Student: How does a binder grip a surface where greasy strand residues lie among charged and polar side chains? That is the problem posed by this IPExxxVDY family protein from Chitinophagaceae, and my starting point is a 94-residue minibinder.

Target: MSKHKLDMGDLTENFFEDTRLLGLVAPVSDYQLCWHLNNELRFNFRNNPDITIPLKKKNLDTIFYFTVSECREQYSALAHYLYNNHFKGEYLLPDMKKLDYIWLMKGDTVSDDFINNLVEMVTELSCVRMVVELNPGTMKHKGNLIF

Starting binder: MSEAEREALRELRDEVQDARDGGEFSDAESLAEFIVEAAEERADDIDELVLRQFKRAVRRYAEYAVEEPYDDPEEAAEALYEMALFLIDEVLAR

This is the structural model for those sequences.
Amino acid sequence: MSKHKLDMGDLTENFFEDTRLLGLVAPVSDYQLCWHLNNELRFNFRNNPDITIPLKKKNLDTIFYFTVSECREQYSALAHYLYNNHFKGEYLLPDMKKLDYIWLMKGDTVSDDFINNLVEMVTELSCVRMVVELNPGTMKHKGNLIF
Amino acid sequence: MSEAEREALRELRDEVQDARDGGEFSDAESLAEFIVEAAEERADDIDELVLRQFKRAVRRYAEYAVEEPYDDPEEAAEALYEMALFLIDEVLAR
């Protein structure tokens, strides 16, 4: 058994192990996006008040609170987290400003077929202009998604 | 992803970057057509699903960029360049 101290880089990479991520361009509120996801695609996204992401911007003397919507089926290990990338003119992921939402799937393995089908279905929503699968390895600020 | 597909995507990326560097397009609609045609020229080497999703994303983003967030056609074209290069890079990172 290793006694070595884990560094913060290892903890971040562990968080994204066995996850899938989508980026969305959807110029609507998180309430409206969740309504479409729930009503048309049969998800159960709900704002989770126990999940907020406080982010302090070094050049501003304020803390920005980003909300997260969560969908978790009663008998599934898979959780879906929908992050609003915007709050009061600031970005949760500053390197991905063109994306309005980040969708994290975590807790169980998600197949390529599931992701491909999901991308096709979500792209058809009238409120969604673009969907792309994201790679955690290329995300400079993915640590901001950890709660 | 095969090495042939990876090389085709790199070539597509280079062609899009070269067009951006040369200032070849000043509107998002003409640029989207160019990018889609460049991708289609490499269809034999790119996975069919990847190609379809890429072309669709480029076209939809071009429509969005013209309609809502940019008043200046050159700004909309620049945004599409950035998005297209981002999309290619995400596929290459897989």
């Amino acid at each position: 058994m290793s006694k070595h101290k884990l560094d913060m880089g290892d903890l971040t990479e562990n968080f994204f192990e066995d996850t899938r991520l989508l980026g969305l361009v959807a110029p609507v509120s998180d309430y409206q996006l969740c309504w479409h996801l729930n009503n048309e695609l049969r998800f159960n996204f709900r704002n989770n008040p126990d999940i907020t992401i406080p982010l302090k911007k070094k050049n501003l003397d304020t803390i920005f609170y980003f909300t997260v919507s969560e969908c978790r089926e009663q008998y599934s290990a898979l959780a879906h987290y929908l992050y609003n990338n915007h709050f009061k003119g600031e970005y949760l992921l500053p390197d991905m400003k063109k994306l309005d939402y980040i969708w994290l799937m975590k807790g169980d393995t998600v197949s390529d077929d599931f992701i491909n089908n999901l991308v096709e279905m979500v792209t058809e929503l009238s409120c969604v202009r673009m969907v792309v699968e994201l790679n955690p390895g290329t995300m400079k600020h993915k640590g901001n998604l950890i709660f | 992803m095969s090495e042939a597909e990876r090389e085709a995507l790199r070539e597509l990326r280079d062609e899009v970057q070269d067009a951006r560097d040369g200032g070849e397009f000043s509107d998002a609609e003409s640029l989207a057509e160019f990018i889609v045609e460049a991708a289609e020229e490499r269809a034999d080497d790119i996975d069919e699903l990847v190609l379809r999703q890429f072309k669709r994303a480029v076209r939809r983003y071009a429509e969005y960029a013209v309609e809502e967030p940019y008043d200046d056609p050159e700004e909309a074209a620049e945004a599409l360049y950035e998005m297209a290069l981002f999309l290619i890079d995400e596929v290459l990172a897989r």

Tutor: It has to cover the nonpolar patches while giving nearby polar groups partners. Here the binder's helices 3 and 4 face the target. All structures and outcomes we discuss are computed, and none has experimental support.

Student: What happens in the first step, A38G with R60D?

Tutor: The pair ranks higher and becomes the running best. In helix 3, the binder's Arg60 hydrogen-bonds to the backbone of target Thr123, Val128 and Arg129, whereas Asp60 only grazes that region. An acid may suit the neighborhood of Arg129 better. Position 38, in helix 2, has no lasting target contact either way, but its contribution can't be separated.

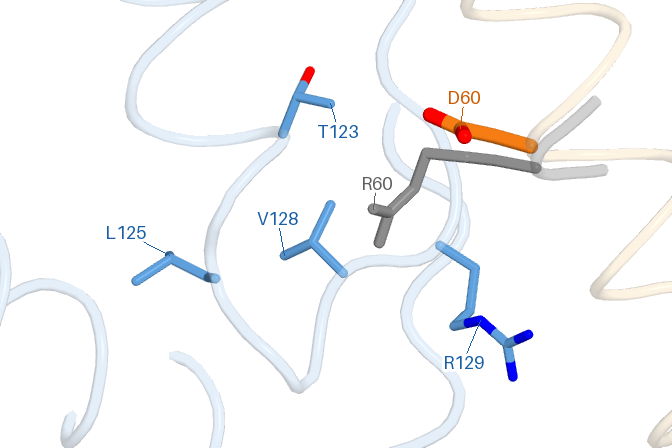
R60D near target Thr123, Val128 and Arg129, with the old side chain gray, the new one orange and target residues blue. Dashes in these pictures mark polar contacts in a single prediction; the text follows the consensus of the predictions, so the two can differ.

Student: And adding Q53R and A79D?

Tutor: The calculation favors them, so both carry forward. Arg53 in helix 3 keeps the glutamine's hydrogen bond to target Asn116 and adds a salt bridge to Glu133. In helix 4, Asp79 pairs with target Lys98, which alanine hardly reached. Either new charge pair could explain the gain.

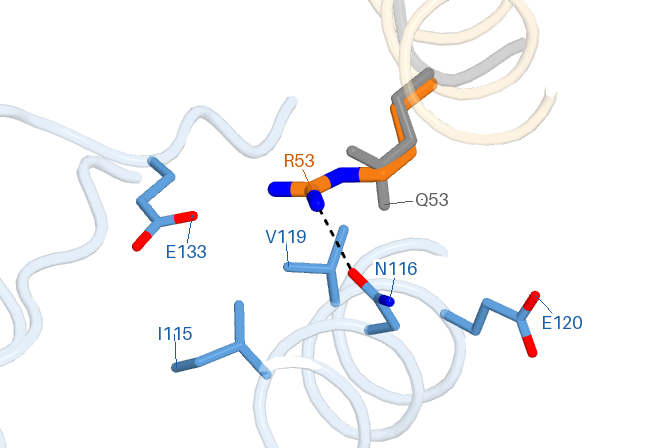
Q53R beside target Asn116, Glu120 and Glu133.

Student: What about E90L and A93S, toward the end of helix 4?

Tutor: That design ranks far lower. The binder's Glu90 hydrogen-bonds to target Asn135 and Thr138; leucine rests against Val132 and Leu134 but cannot replace those bonds. Ser93 also loosens alanine's contact with Asn135. The loss of polar anchoring probably matters.

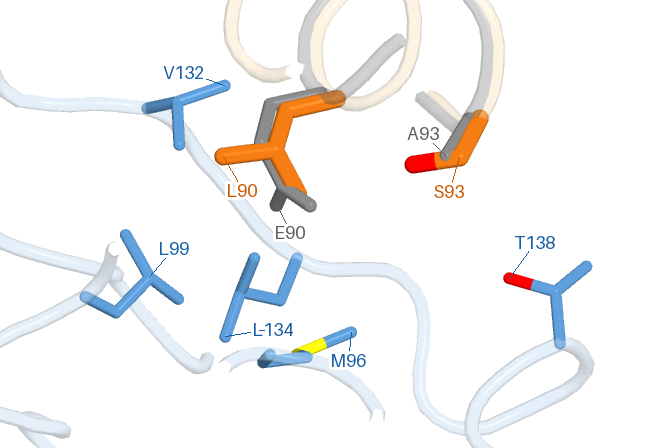
E90L and A93S near target Val132, Leu134 and Thr138, with the old binder laid onto the new pose.

Student: Suppose we make Y64L and E67D in helix 3.

Tutor: They are strongly disfavored, and the binder gets no reliable placement. In the running best, Tyr64 covers target Val25, Pro27 and Arg129, while Glu67 pairs with that arginine. Shorter side chains may fall short of both jobs.

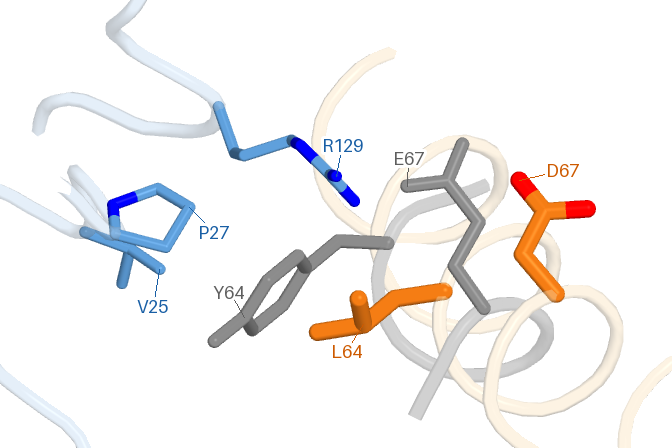
Y64L and E67D by target Val25, Pro27 and Arg129.

Student: How do R53Y and E82N fare?

Tutor: Much lower in rank, with the binding position uncertain. They remove the charges behind Arg53's bridge to target Glu133 and, in helix 4, Glu82's bridge to target Lys98. Either loss might be responsible.

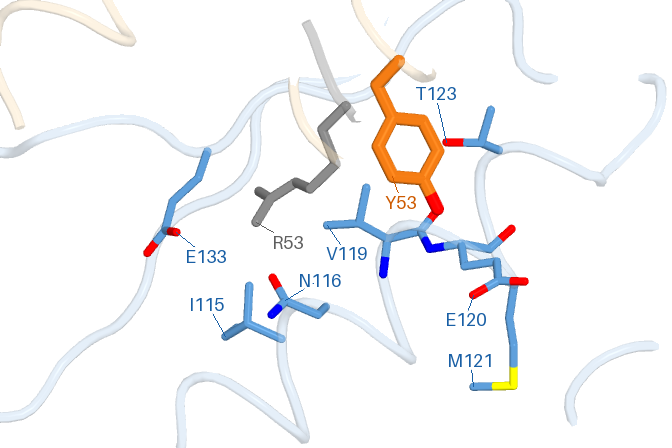
R53Y near target Asn116, Glu120 and Glu133.

Student: And R53Q together with Y61W?

Tutor: The calculation heavily disfavors them and finds no trustworthy pose. Glutamine cannot form Arg53's salt bridge, and tryptophan may be too bulky where Tyr61, in helix 3, fits against target Val25 and Met130.

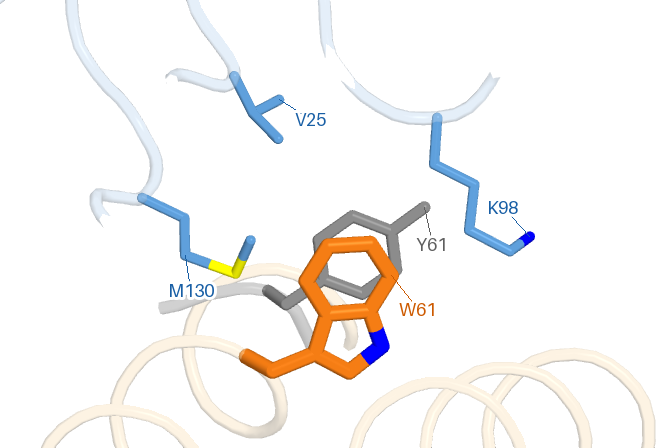
Y61W beside target Val25, Lys98 and Met130.

Student: What do Y64F and E67S do?

Tutor: They rank lower. Phe64 keeps tyrosine's packing against target Val25, Pro27 and Arg129, while Ser67 offers Arg129 a hydrogen bond in place of a salt bridge. The cost could come from the missing charge or the missing tyrosine hydroxyl.

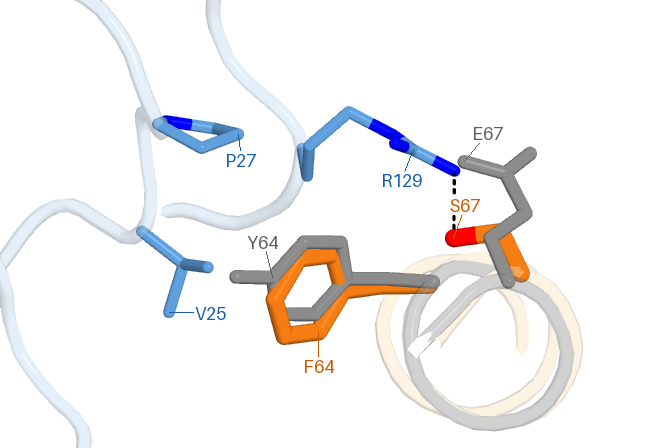
Y64F and E67S by target Val25, Pro27 and Arg129.

Student: How about Y64L paired with M83Q?

Tutor: This ranks far lower, without a dependable docked arrangement. Position 64 loses its ring, and a polar amide replaces Met83 in helix 4, which lies against target Lys98 and Met130. Both changes plausibly weaken nonpolar packing.

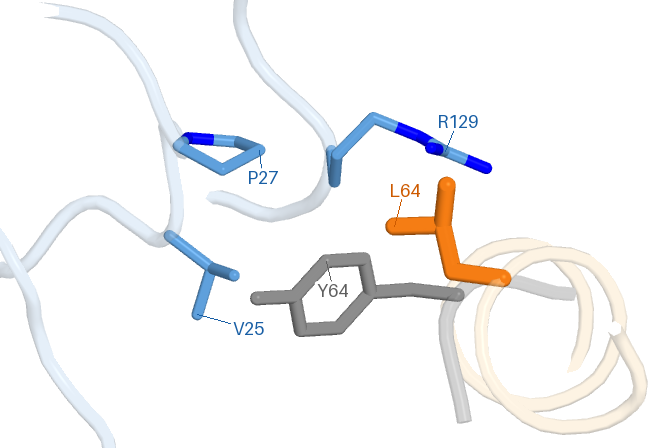
Y64L near target Val25, Pro27 and Arg129, with the variant laid onto the earlier pose.

Student: Take E90P and A93L next.

Tutor: They are sharply disfavored. Pro90 only brushes target Met96 and Thr138, giving up glutamate's hydrogen bonds, and Leu93 loses alanine's contact with Asn135. Proline may also distort helix 4.

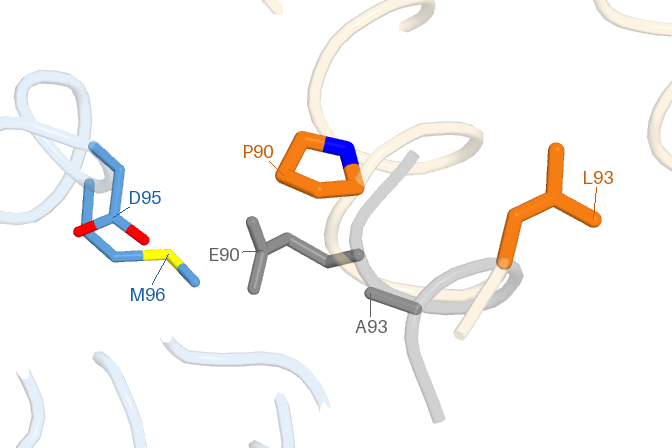
E90P and A93L near target Asp95 and Met96, with the old binder laid onto the new pose.

Student: What comes of L49F and E90D?

Tutor: A far lower rank, and no clear placement. The binder's Leu49, in helix 3, sits against target Asn116, where a ring may crowd. Aspartate keeps Glu90's charge but may be too short to reach Asn135 and Thr138 in the same way.

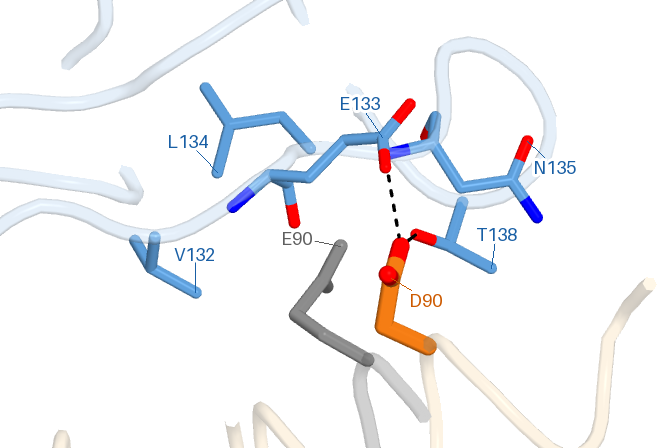
E90D beside target Leu134, Asn135 and Thr138.

Student: And L49I with E90Q?

Tutor: These are favored by the calculation and join the running best. Ile49 still rests on target Asn116. Gln90 retains hydrogen bonds to Thr138 and the Asn135 backbone, and now packs against Val132 and Thr138 as well as Leu134. A neutral amide may be easier to bury here than an acid, though isoleucine could contribute too.

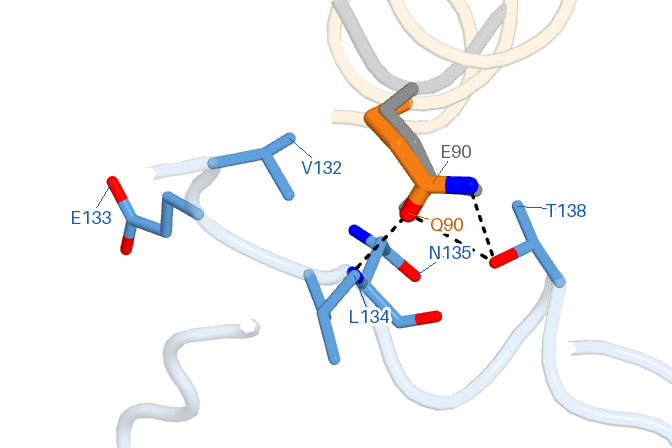
E90Q among target Val132, Leu134, Asn135 and Thr138.

Student: From there, what about R53H and L87F?

Tutor: The design ranks lower. His53 lies against target Asn116, Val119 and Glu120 and hydrogen-bonds to Glu120, but arginine's bridge to Glu133 is gone. In helix 4, Phe87 touches target Met130 and Val132 just as leucine does. The lost bridge is a plausible cause.

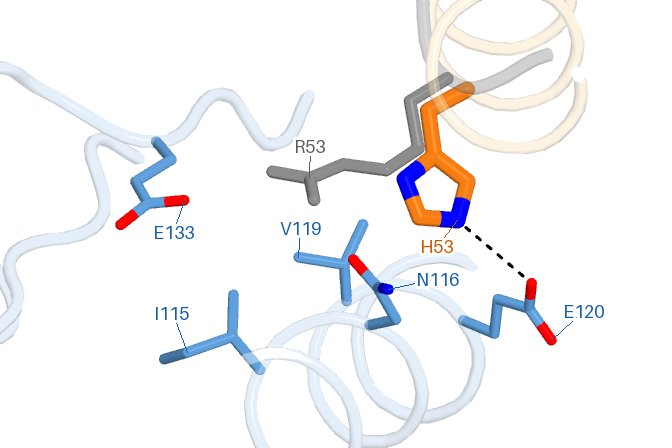
R53H near target Asn116, Val119, Glu120 and Glu133.

Student: How does the step with R56N and Q90L go?

Tutor: It is strongly disfavored. In helix 3, Arg56 leans on target Thr123 and pairs with Glu124, while the shorter asparagine holds no lasting contact. Leu90 keeps the packing on Val132 and Leu134 but drops glutamine's hydrogen bonds, suggesting again that greasy contact alone is insufficient there.

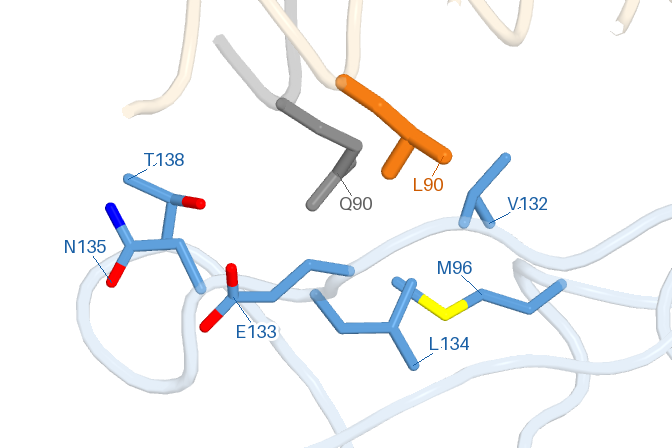
Q90L beside target Val132, Leu134, Asn135 and Thr138.

Student: What if we use Y64H and D79P?

Tutor: They rank much lower. His64 keeps contact with target Arg129 but leaves Val25 and Pro27, and Pro79 forfeits aspartate's bridge to Lys98. The binder's Tyr61 also slips off Val25 and Met130, so the disturbance seems to spread.

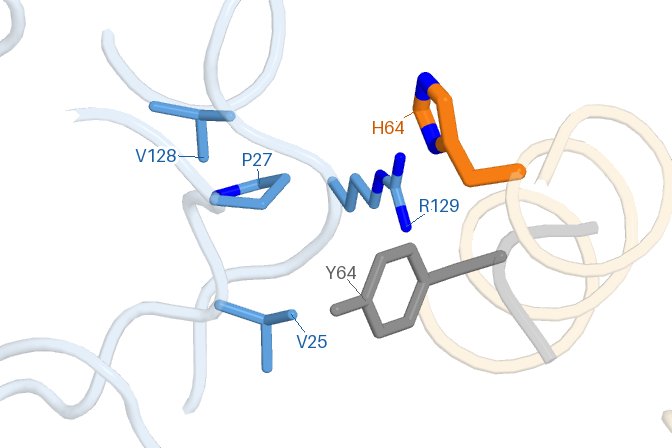
Y64H by target Val25, Pro27 and Arg129.

Student: And R56Q with F86G?

Tutor: The calculation strongly disfavors them, leaving the pose unresolved. Glutamine lacks Arg56's charge for pairing with target Glu124. Glycine removes the Phe86 ring from target Met96, Leu99, Val132 and Leu134, probably leaving a cavity and loosening helix 4.

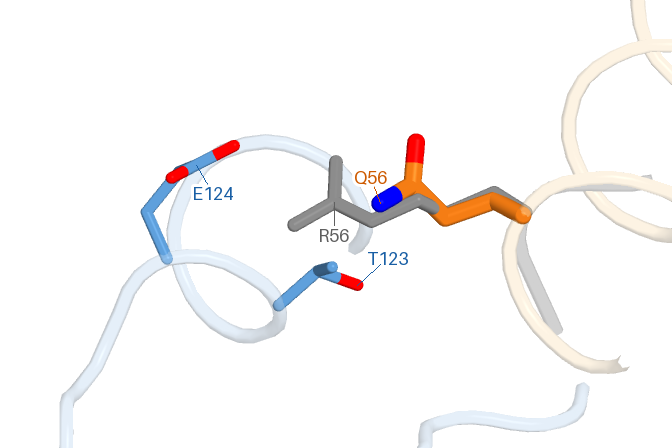
R56Q near target Thr123 and Glu124, with the variant laid onto the earlier pose.

Student: What about D60R and E63R, both in helix 3?

Tutor: They rank far lower. Unlike aspartate, Arg60 hydrogen-bonds to the backbone of target Thr123, Leu125 and Val128, yet the binder's Arg53 loses its bridge to Glu133. Glu63 only skims target Arg129, and Arg63 finds no stable partner. Replacing acids with positive charges near Arg129 may outweigh the added bonds.

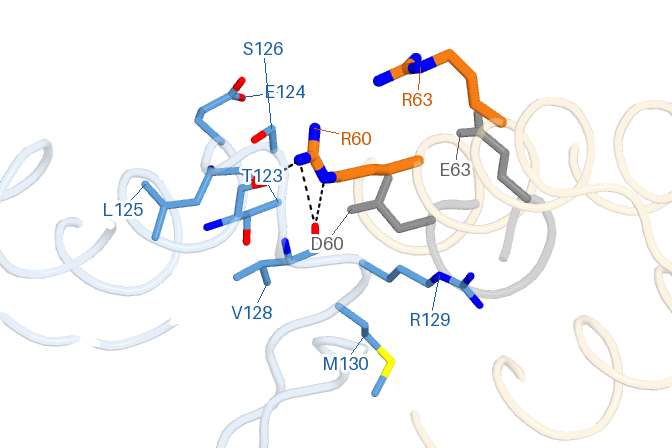
D60R and E63R near target Thr123, Leu125, Val128 and Arg129.

Student: How do R52A and Y64Q turn out?

Tutor: They are heavily disfavored, and no convincing pose emerges. Alanine removes the salt bridge from Arg52, in helix 3, to target Glu120, and glutamine lacks Tyr64's broad face for Val25 and Pro27. Either could be to blame.

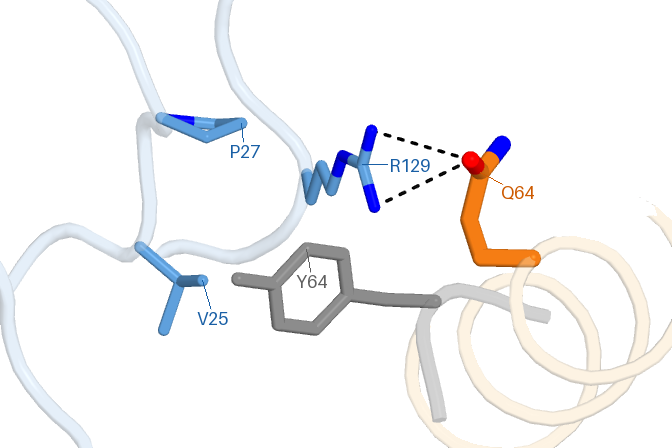
Y64Q by target Val25, Pro27 and Arg129.

Student: Which design is the best overall?

Tutor: The one carrying A38G, L49I, Q53R, R60D, A79D and E90Q. It ranks far higher than the start, with a confidently predicted interface.

Final binder: MSEAEREALRELRDEVQDARDGGEFSDAESLAEFIVEGAEERADDIDEIVLRRFKRAVRDYAEYAVEEPYDDPEEAAEDLYEMALFLIDQVLAR

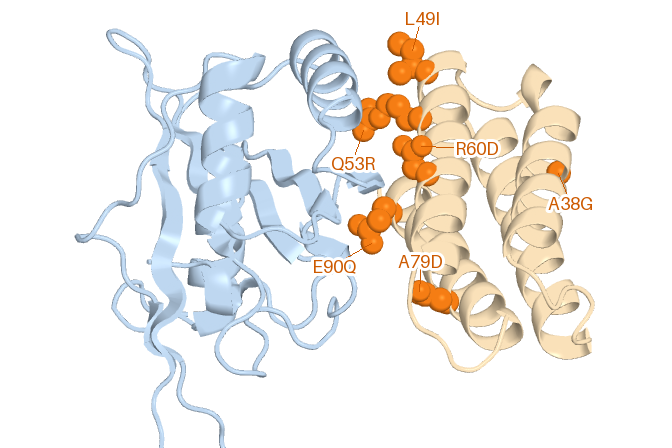
The final complex, with the target pale blue, the binder pale orange and side chains that differ from the start as orange spheres.

Student: So what does this target want from a binder?

Tutor: The predictions favor a nonpolar center bordered by matched charges, although paired changes leave individual roles inferred. The binder's Tyr61 and Tyr64 cover the patch around target Val25, while Met83, Phe86 and Leu87 cover Met96, Leu99, Met130, Val132 and Leu134. Binder arginines at 52, 53 and 56 meet target Glu120, Glu133 and Glu124, respectively. Binder acids at 79 and 82 meet Lys98, and one at 67 meets Arg129. Position 90 suits a glutamine, which both packs and hydrogen-bonds, and 49 a branched aliphatic residue.

The calculations argue against stripping the rings from 64 or 86, neutralizing the salt bridges, and placing leucine or aspartate at 90. They also disfavor the designs with proline in helix 4, or with arginines at 60 and 63 near the target's Arg129.